Mutating a minibinder against a glyoxalase-family domain

A leucine near the end of a target helix, with a second leucine beside it and an aspartate one turn back, is the landmark of this site. The target is a glyoxalase/fosfomycin resistance/dioxygenase domain-containing protein from the Bacteroidota/Chlorobiota group. All structures and binding outcomes described here were computed, not measured.

Target sequence: MNLTLLVIRSAIPEQLAEFYTLFGLTFDYHRHGNSPYHYSAHIGPTLLEIYPLLKGQEKADTSIRLGFAINEFEQTVADLTLLGATIHQPAVETEWGLMAIVGDPEGRKIELYKETKI

Starting minibinder, 69 residues: MKKLIKKLLKIMKRKYPGYRIKDVEIEVRSKDGKDYYRVIFKLKNGSLLVANWVKLEELEEIVKILEKR

Predicted complex (target, then binder):
């Protein structure tokens, strides 16, 4: 079984998409049928989509937590530090490998893991 | 310190040309007898891009990590 789609609603879709490009994602900006314009990127077999808020929605749901295994871990954490991103937990060795916890522009906690090369 | 600033300017202008970084400064503050540093990037449009506060050792390590590209 594979996760095929994850949709996030954001009050600031463009800024949120720009933040996730720092992890190596490439977004398309488009629409399908009658959908609003949104950002779409592949994470392996998963499609991550960032939509604007629904009509009547005043706040994004920021309780979701995402985890990414990334190849350029040390460089990404260094870039995030220089770009002023929230760092909830700096890079530290864990039983799961090297890990950091950062905040996205809307306050979602994002776990970053160093991906081991094969 | 001047070497670190020069390296940071070169690296970040190359990696993020869209930010149009024109200059770099480092701010220093002391708290509880410890010095903390943050990098401030000055953009062409007059805006500032302000890094997180770090210890000197951390800043030196950040530059070392980024030089490997």
């Amino acid at each position: 079984m594979n996760l095929t789609l994850l949709v996030i609603r954001s009050a600031i879709p463009e800024q949120l998409a720009e933040f996730y490009t720092l992890f190596g994602l490439t977004f398309d900006y488009h629409r399908h049928g009658n959908s609003p314009y949104h950002y779409s990127a592949h994470i392996g077999p998963t499609l991550l989509e960032i939509y604007p808020l629904l009509k009547g929605q005043e706040k994004a749901d920021t309780s979701i937590r995402l985890g990414f295994a990334i190849n350029e871990f040390e460089q990404t954490v260094a870039d995030l530090t220089l770009l002023g991103a929230t760092i909830h937990q700096p890079a530290v060795e864990t039983e799961w490998g090297l890990m950091a916890i950062v905040g996205d522009p809307e306050g979602r906690k994002i776990e970053l893991y160093k991906e081991t090369k094969i | 310190m001047k070497k670190l600033i020069k390296k940071l300017l070169k690296i970040m202008k190359r990696k993020y040309p869209g930010y149009r970084i024109k200059d770099v400064e480092i701010e220093v503050r002391s708290k509880d007898g410890k010095d903390y540093y943050r990098v401030i990037f000055k953009l062409k449009n007059g805006s500032l891009l302000v890094a997180n506060w770090v210890k000197l050792e951390e800043l030196e390590e950040i530059v070392k990590i980024l030089e490997k590209r």

The starting design could not be placed reliably on the target. Each step mutated the incumbent, meaning the best design up to that point.

Step 1. Predicted binding with V50N improved greatly. The new asparagine, on the binder's third strand, only grazed target Leu82, Leu83 and Gly84, yet the complex now had a credible arrangement. Such light contact did not explain so large a gain. This variant became the incumbent.

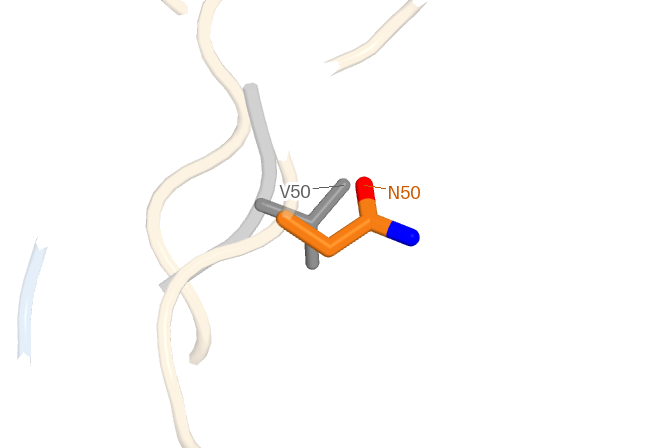
V50N, with the old side chain in gray and the new in orange; target residues, blue in close-ups, are too distant to be drawn here. Throughout, dashed lines are the polar contacts of just the one model drawn; the discussion ignores those that don't recur across predictions.

Step 2. Under M12I and Y19W, modelled binding was far worse. Binder Met12, on the first helix, had rested against target Leu82 and Leu83, and loop residue Tyr19 against Leu83. The variant had no dependable placement. A branched isoleucine or a bulkier tryptophan may have fitted the leucines badly, and both were discarded.

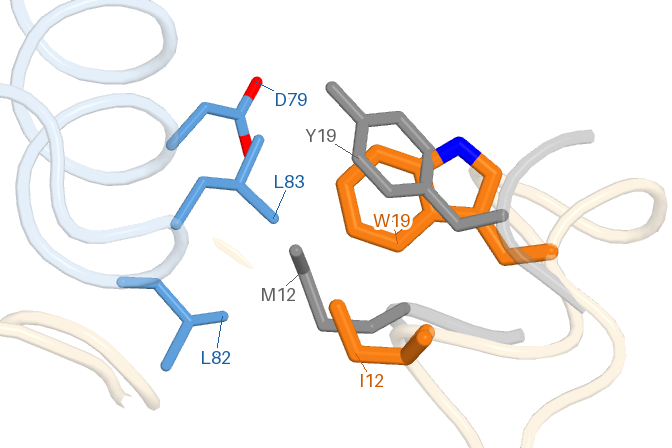
M12I and Y19W, with target Asp79, Leu82 and Leu83.

Step 3. In the K68S variant, predicted recognition of the target was essentially intact. Lys68, on the binder's second helix, had no lasting partner, and serine merely brushed target Gln75. The position appeared peripheral, and the incumbent stayed.

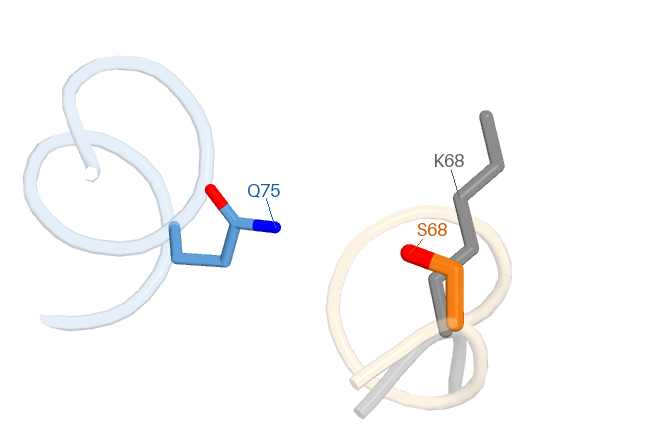
K68S, with target Gln75.

Step 4. Computed binding with N52L held. Both residues at this binder loop position made a backbone-to-backbone hydrogen bond with target Thr81 and lay against Thr81 and Gly84. Leucine gave up the asparagine's hydrogen bond to the target's Ala85 backbone but reached Ile87, plausibly an even trade of polar for nonpolar contact. Asn52 was retained.

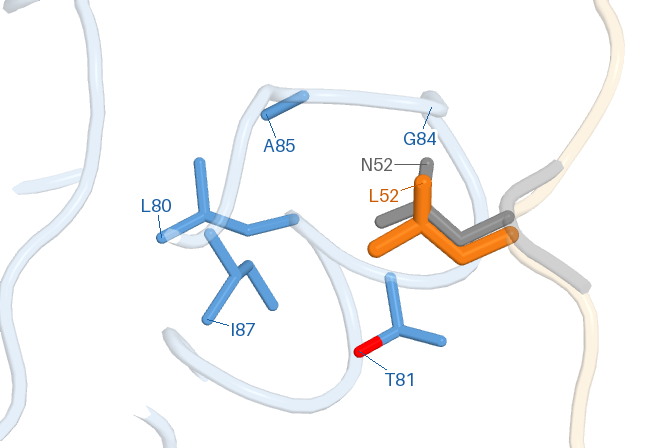
N52L, with target Leu80, Thr81, Gly84, Ala85 and Ile87.

Step 5. Under L8M and K68R, predicted binding was worse. Methionine kept the contact of binder Leu8 with target Leu82, and Arg68 only skimmed Gln75. Nearby, binder Leu66 lost its hold on target Gln75 and Ala78. That loss may have been the cost, though it could not be traced to either mutation. Neither was kept.

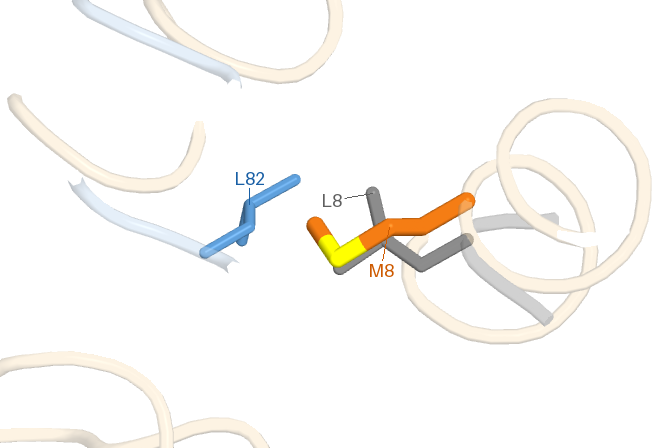
L8M, with target Leu82.

Step 6. In the F41I and A51V variant, modelled recognition was much poorer. Phe41 on the binder's second strand and Ala51 in a loop had both met target Leu82, and without them no convincing complex formed. Removing an aromatic face and enlarging a small side chain could each have spoiled the fit around that leucine. The incumbent stood.

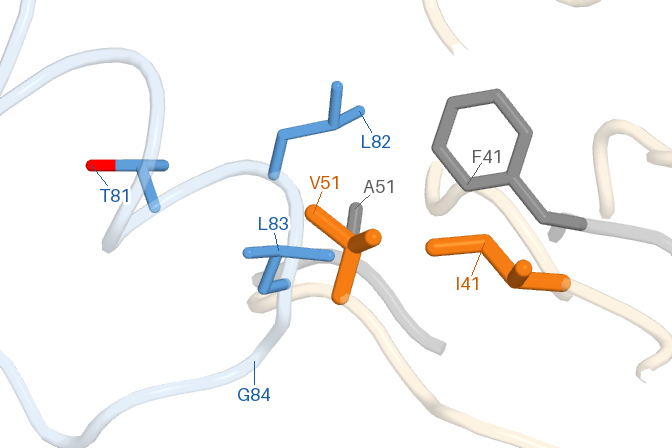
A51V and F41I, with target Thr81, Leu82, Leu83 and Gly84.

Step 7. Predicted binding with Y16L and I62V worsened sharply. Binder loop residue Tyr16 had covered target Leu22, Asp79 and Leu83 and hydrogen-bonded to Asp79, while Ile62 on the second helix had spanned Ala78, Thr81 and Leu82. Both replacements were smaller, and lost nonpolar surface may explain why the variant found no reliable position. It was dropped.

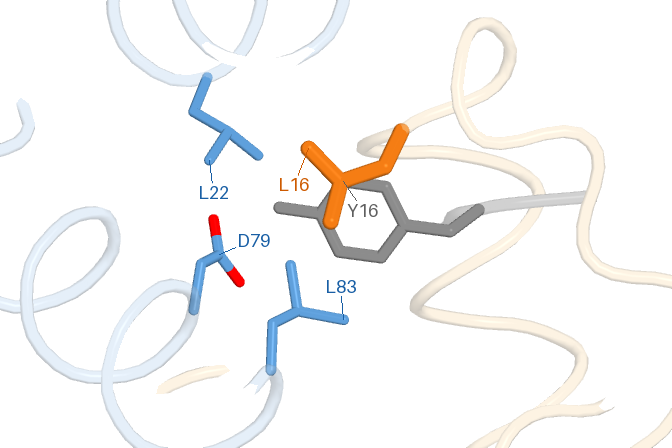
Y16L, with target Leu22, Asp79 and Leu83.

Step 8. Under S30R and L49I, computed binding was better. Binder position 30, on the first strand, stayed out of regular contact, and position 49, on the third, met target Leu83 before and after. The contacts therefore offered no explanation, although isoleucine generally suits a strand better than leucine does. Both mutations entered the incumbent.

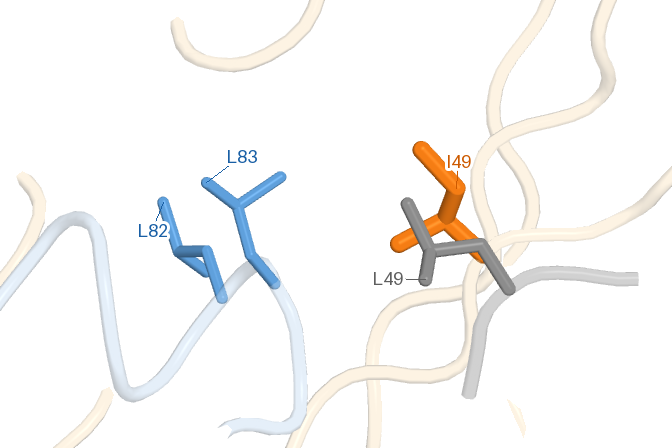
L49I, with target Leu82 and Leu83.

Step 9. In the K15Y, I65S and L66R variant, predicted recognition was far poorer. Lys15 on the binder's first helix had formed a salt bridge with target Asp79. On the second helix, Ile65 had leaned on target Glu74 and Gln75, and Leu66 on Gln75 and Ala78. With the charge at 15 and both hydrophobic side chains gone at once, the placement became uncertain and no single cause could be identified. All three were rejected.

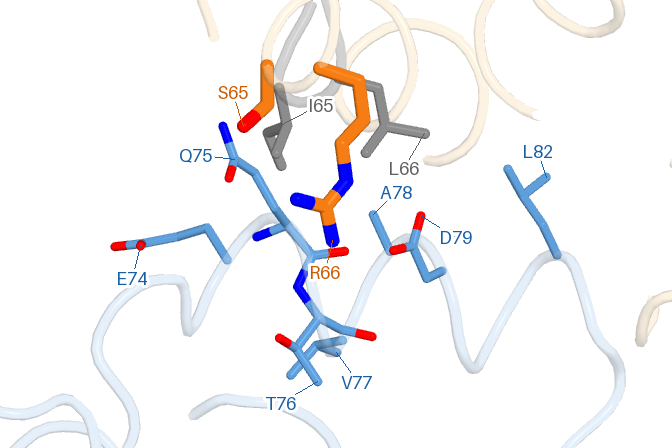
L66R and I65S laid onto the earlier design's pose, with target Glu74, Gln75, Thr76, Val77, Ala78, Asp79 and Leu82.

Step 10. Modelled binding with L8V, Y16W and I65F fell steeply. Binder Leu8 had touched target Leu82, Tyr16 had engaged Leu22 and Asp79, and Ile65 had met Glu74 and Gln75. All three stayed hydrophobic, yet no trustworthy complex emerged, suggesting that size and shape mattered at one or more of them. The incumbent was unchanged.

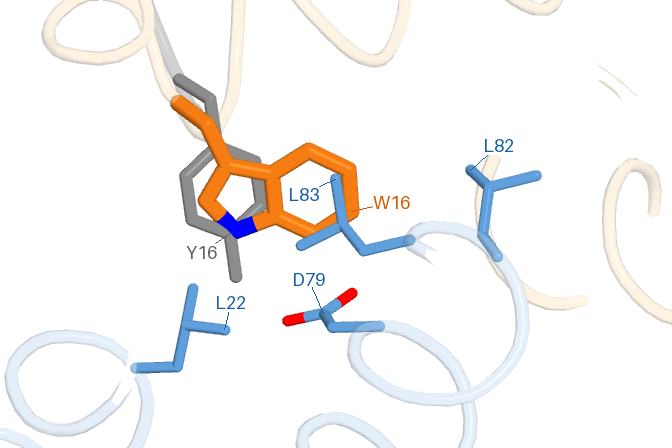
Y16W, with target Leu22, Asp79, Leu82 and Leu83.

Step 11. Under I49M and L66F, predicted binding was much worse. Binder Met49 still reached target Leu83. Phe66 kept Ala78 but exchanged Gln75 for Asp79 and Leu82, while binder Ile65 picked up Ala78 and Lys15 no longer lay against Asp79. The ring may have crowded the aspartate, though the methionine could also have contributed. Both were set aside.

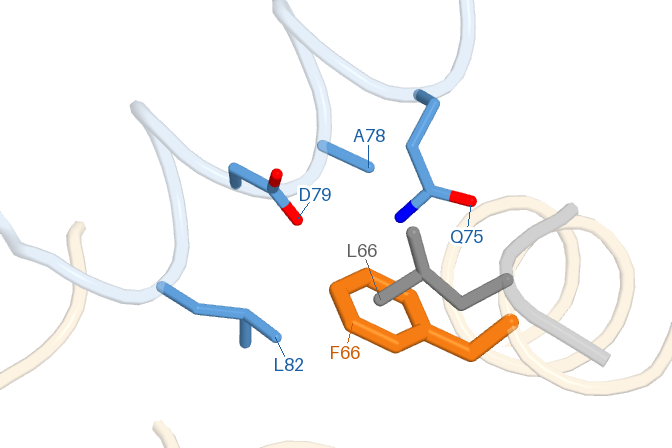
L66F, with target Gln75, Ala78, Asp79 and Leu82.

Step 12. In the L66S variant, computed recognition was far poorer. Serine hydrogen-bonded to target Asp79 but abandoned the leucine's contacts with Gln75 and Ala78. Binder Lys15 lost its packing against Asp79, and Asn52 its backbone bond and packing with Thr81. New contacts from binder Tyr19, Phe41 and Ile65 to target Leu22, Leu83 and Ala78, respectively, did not compensate. This single mutation suggested that Leu66 helped seat the whole interface, and the leucine stayed.

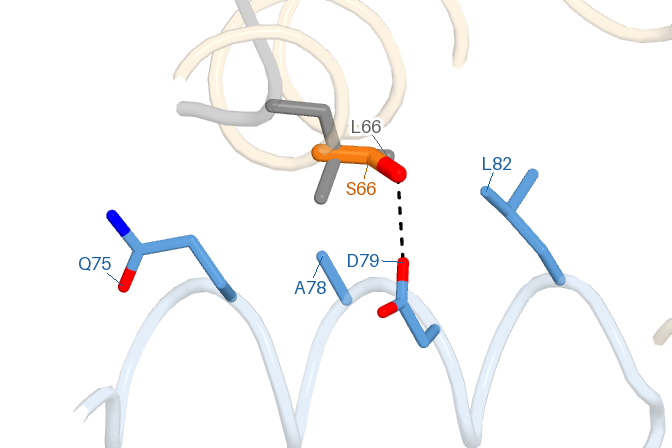
L66S, with target Gln75, Ala78, Asp79 and Leu82.

Step 13. Predicted binding with Y16F and G18K improved. Binder Phe16 lacked the tyrosine's hydrogen bond to target Asp79, but still covered Leu22 and Asp79 and now also met Leu83. The hydroxyl thus appeared dispensable on this largely nonpolar patch. Binder loop position 18 had no consistent partner as glycine or lysine, although its share in the gain could not be separated. Both mutations were carried forward.

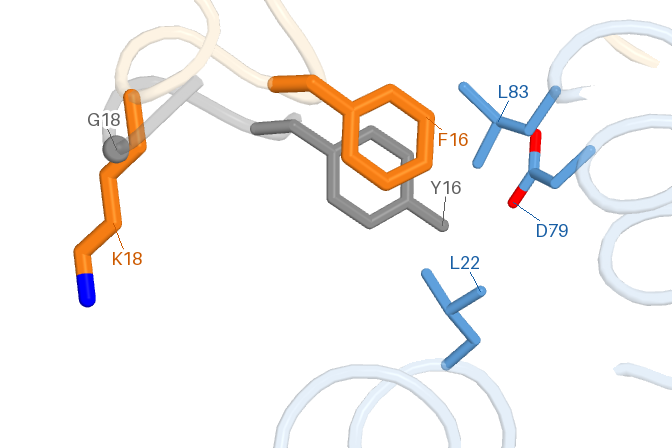
Y16F and G18K, with target Leu22, Asp79 and Leu83.

Step 14. Under K15R, K68A and R69A, modelled binding was better. Binder Arg15 preserved the salt bridge to target Asp79, without the lysine's packing there. Position 68 remained unengaged, and terminal position 69 went from faint contact with target Glu72 and Gln75 to Gln75 alone. Arginine's broad guanidinium group may have suited the carboxylate, or trimming the tail may have helped. All three joined the incumbent.

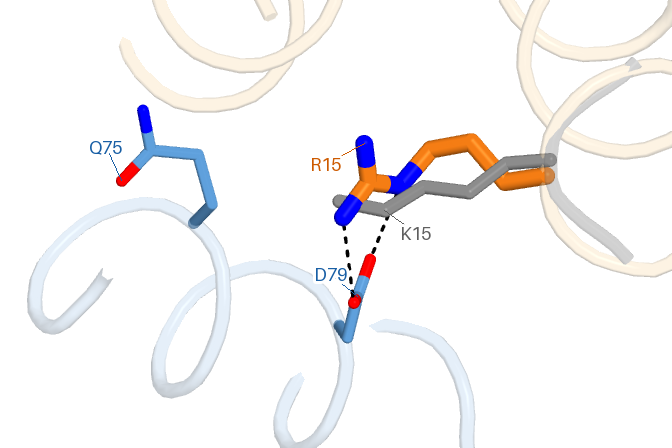
K15R, with target Gln75 and Asp79.

Step 15. In the N52D and I62L variant, predicted recognition was poorer. Binder Leu62 maintained contact with target Ala78, Thr81 and Leu82, and Ala69 settled against Gln75. Asp52, however, lost all of the asparagine's interactions with Thr81, Gly84 and Ala85. A negative charge would plausibly be unwelcome beside the backbone carbonyls at a helix end, making it the likelier cause. Neither mutation was adopted.

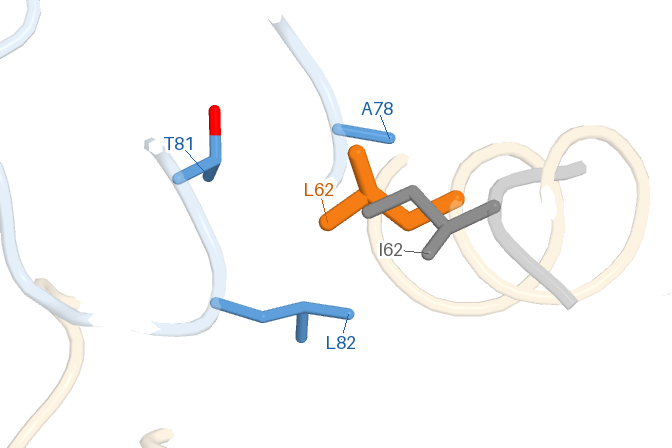
I62L, with target Ala78, Thr81 and Leu82.

Step 16. Computed binding with I5E and I40V was about the same. Neither binder position, on the first helix and second strand respectively, engaged the target before or after, which probably explained the tolerance. The incumbent remained.

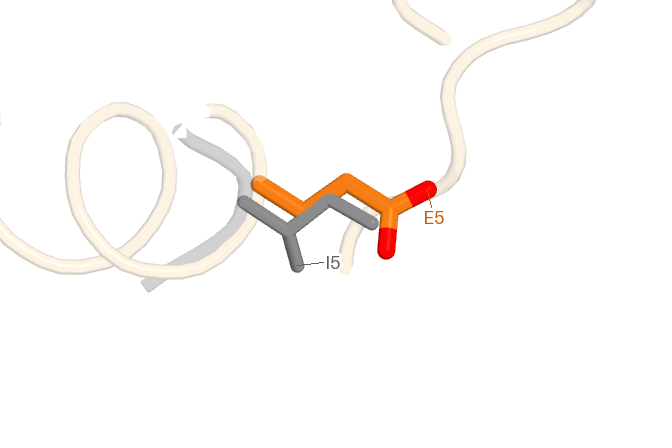
I5E, with no target residue near enough to be drawn.

Step 17. Under K18E, I49T and I65V, predicted binding was worse. In the incumbent, binder Lys18 had by now formed a salt bridge with target Glu18, and the charge reversal removed it. Binder Thr49 and Val65 kept their predecessors' partners. Binder Ala51 left target Leu82, and Asn52 traded its packing and backbone-to-backbone bond with Thr81 for another hydrogen bond to that backbone, while Asn50 gained packing and a hydrogen bond at Gly84. Either the lost charge pair or the loop's shift could have been responsible. The variant was discarded.

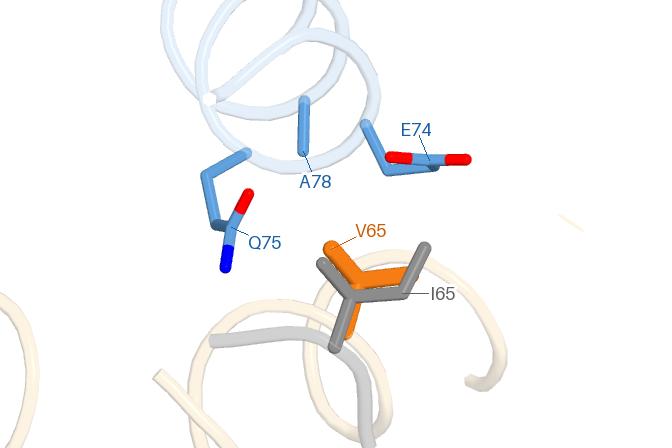
I65V, with target Glu74, Gln75 and Ala78.

Step 18. In the R15N and N52T variant, modelled recognition was poorer. Binder Asn15, short and neutral, scarcely reached target Asp79. Thr52 hydrogen-bonded to the Thr81 and Ala85 backbones but no longer lay against Gly84. Binder Met12 lost both target leucines and Val39 lost Leu82, while Ala69 gained Gln75. The missing salt bridge may have loosened the first helix, though neither mutation was tested alone. The incumbent was kept.

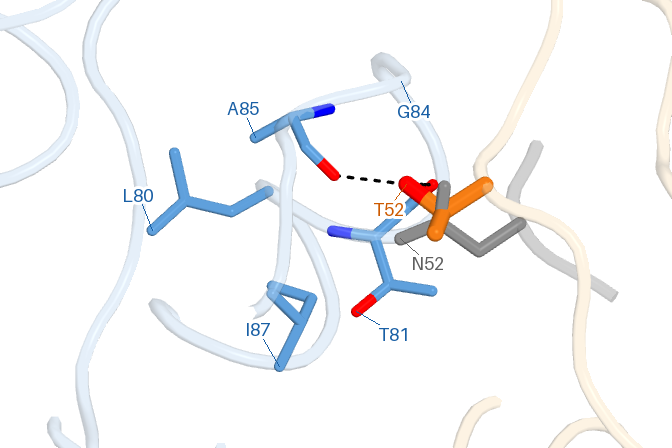
N52T, with target Leu80, Thr81, Gly84, Ala85 and Ile87.

The best design overall came from step 14 and carried K15R, Y16F, G18K, S30R, L49I, V50N, K68A and R69A. It had a confidently modelled interface and was predicted to bind far better than the start.

Final sequence: MKKLIKKLLKIMKRRFPKYRIKDVEIEVRRKDGKDYYRVIFKLKNGSLINANWVKLEELEEIVKILEAA

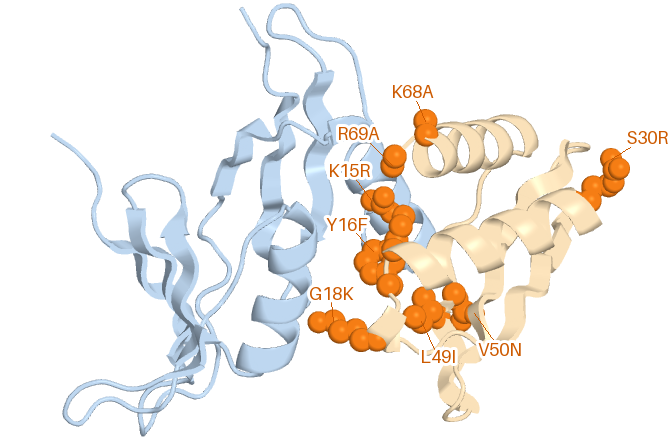
The final complex, with the target in pale blue, the binder in pale orange and side chains that differ from the start as orange spheres.

The predictions favored a close-fitting hydrophobic surround for the target's two leucines. Binder Leu8, Met12, Val39, Phe41, Ala51 and Ile62 enclosed Leu82, while Met12, Phe16, Tyr19 and Ile49 covered Leu83. Along the target helix, the preference was for aliphatic side chains at binder 62, 65 and 66, with leucine at 66 the best supported.

At the edges, the models favored positive residues at binder 15 and 18, facing target Asp79 and Glu18, and phenylalanine at 16. They also favored Asn50, for reasons the contacts left unclear, and asparagine or leucine at 52, with its backbone bonded to target Thr81. Binder positions 5, 40 and 68 appeared tolerant.

The predictions argued most directly against serine at 66. On the weaker evidence of combined mutations, they also disfavored arginine or phenylalanine there, acids at 18 or 52, removal of the charge at 15, and resizing of the side chains around Leu82 and Leu83.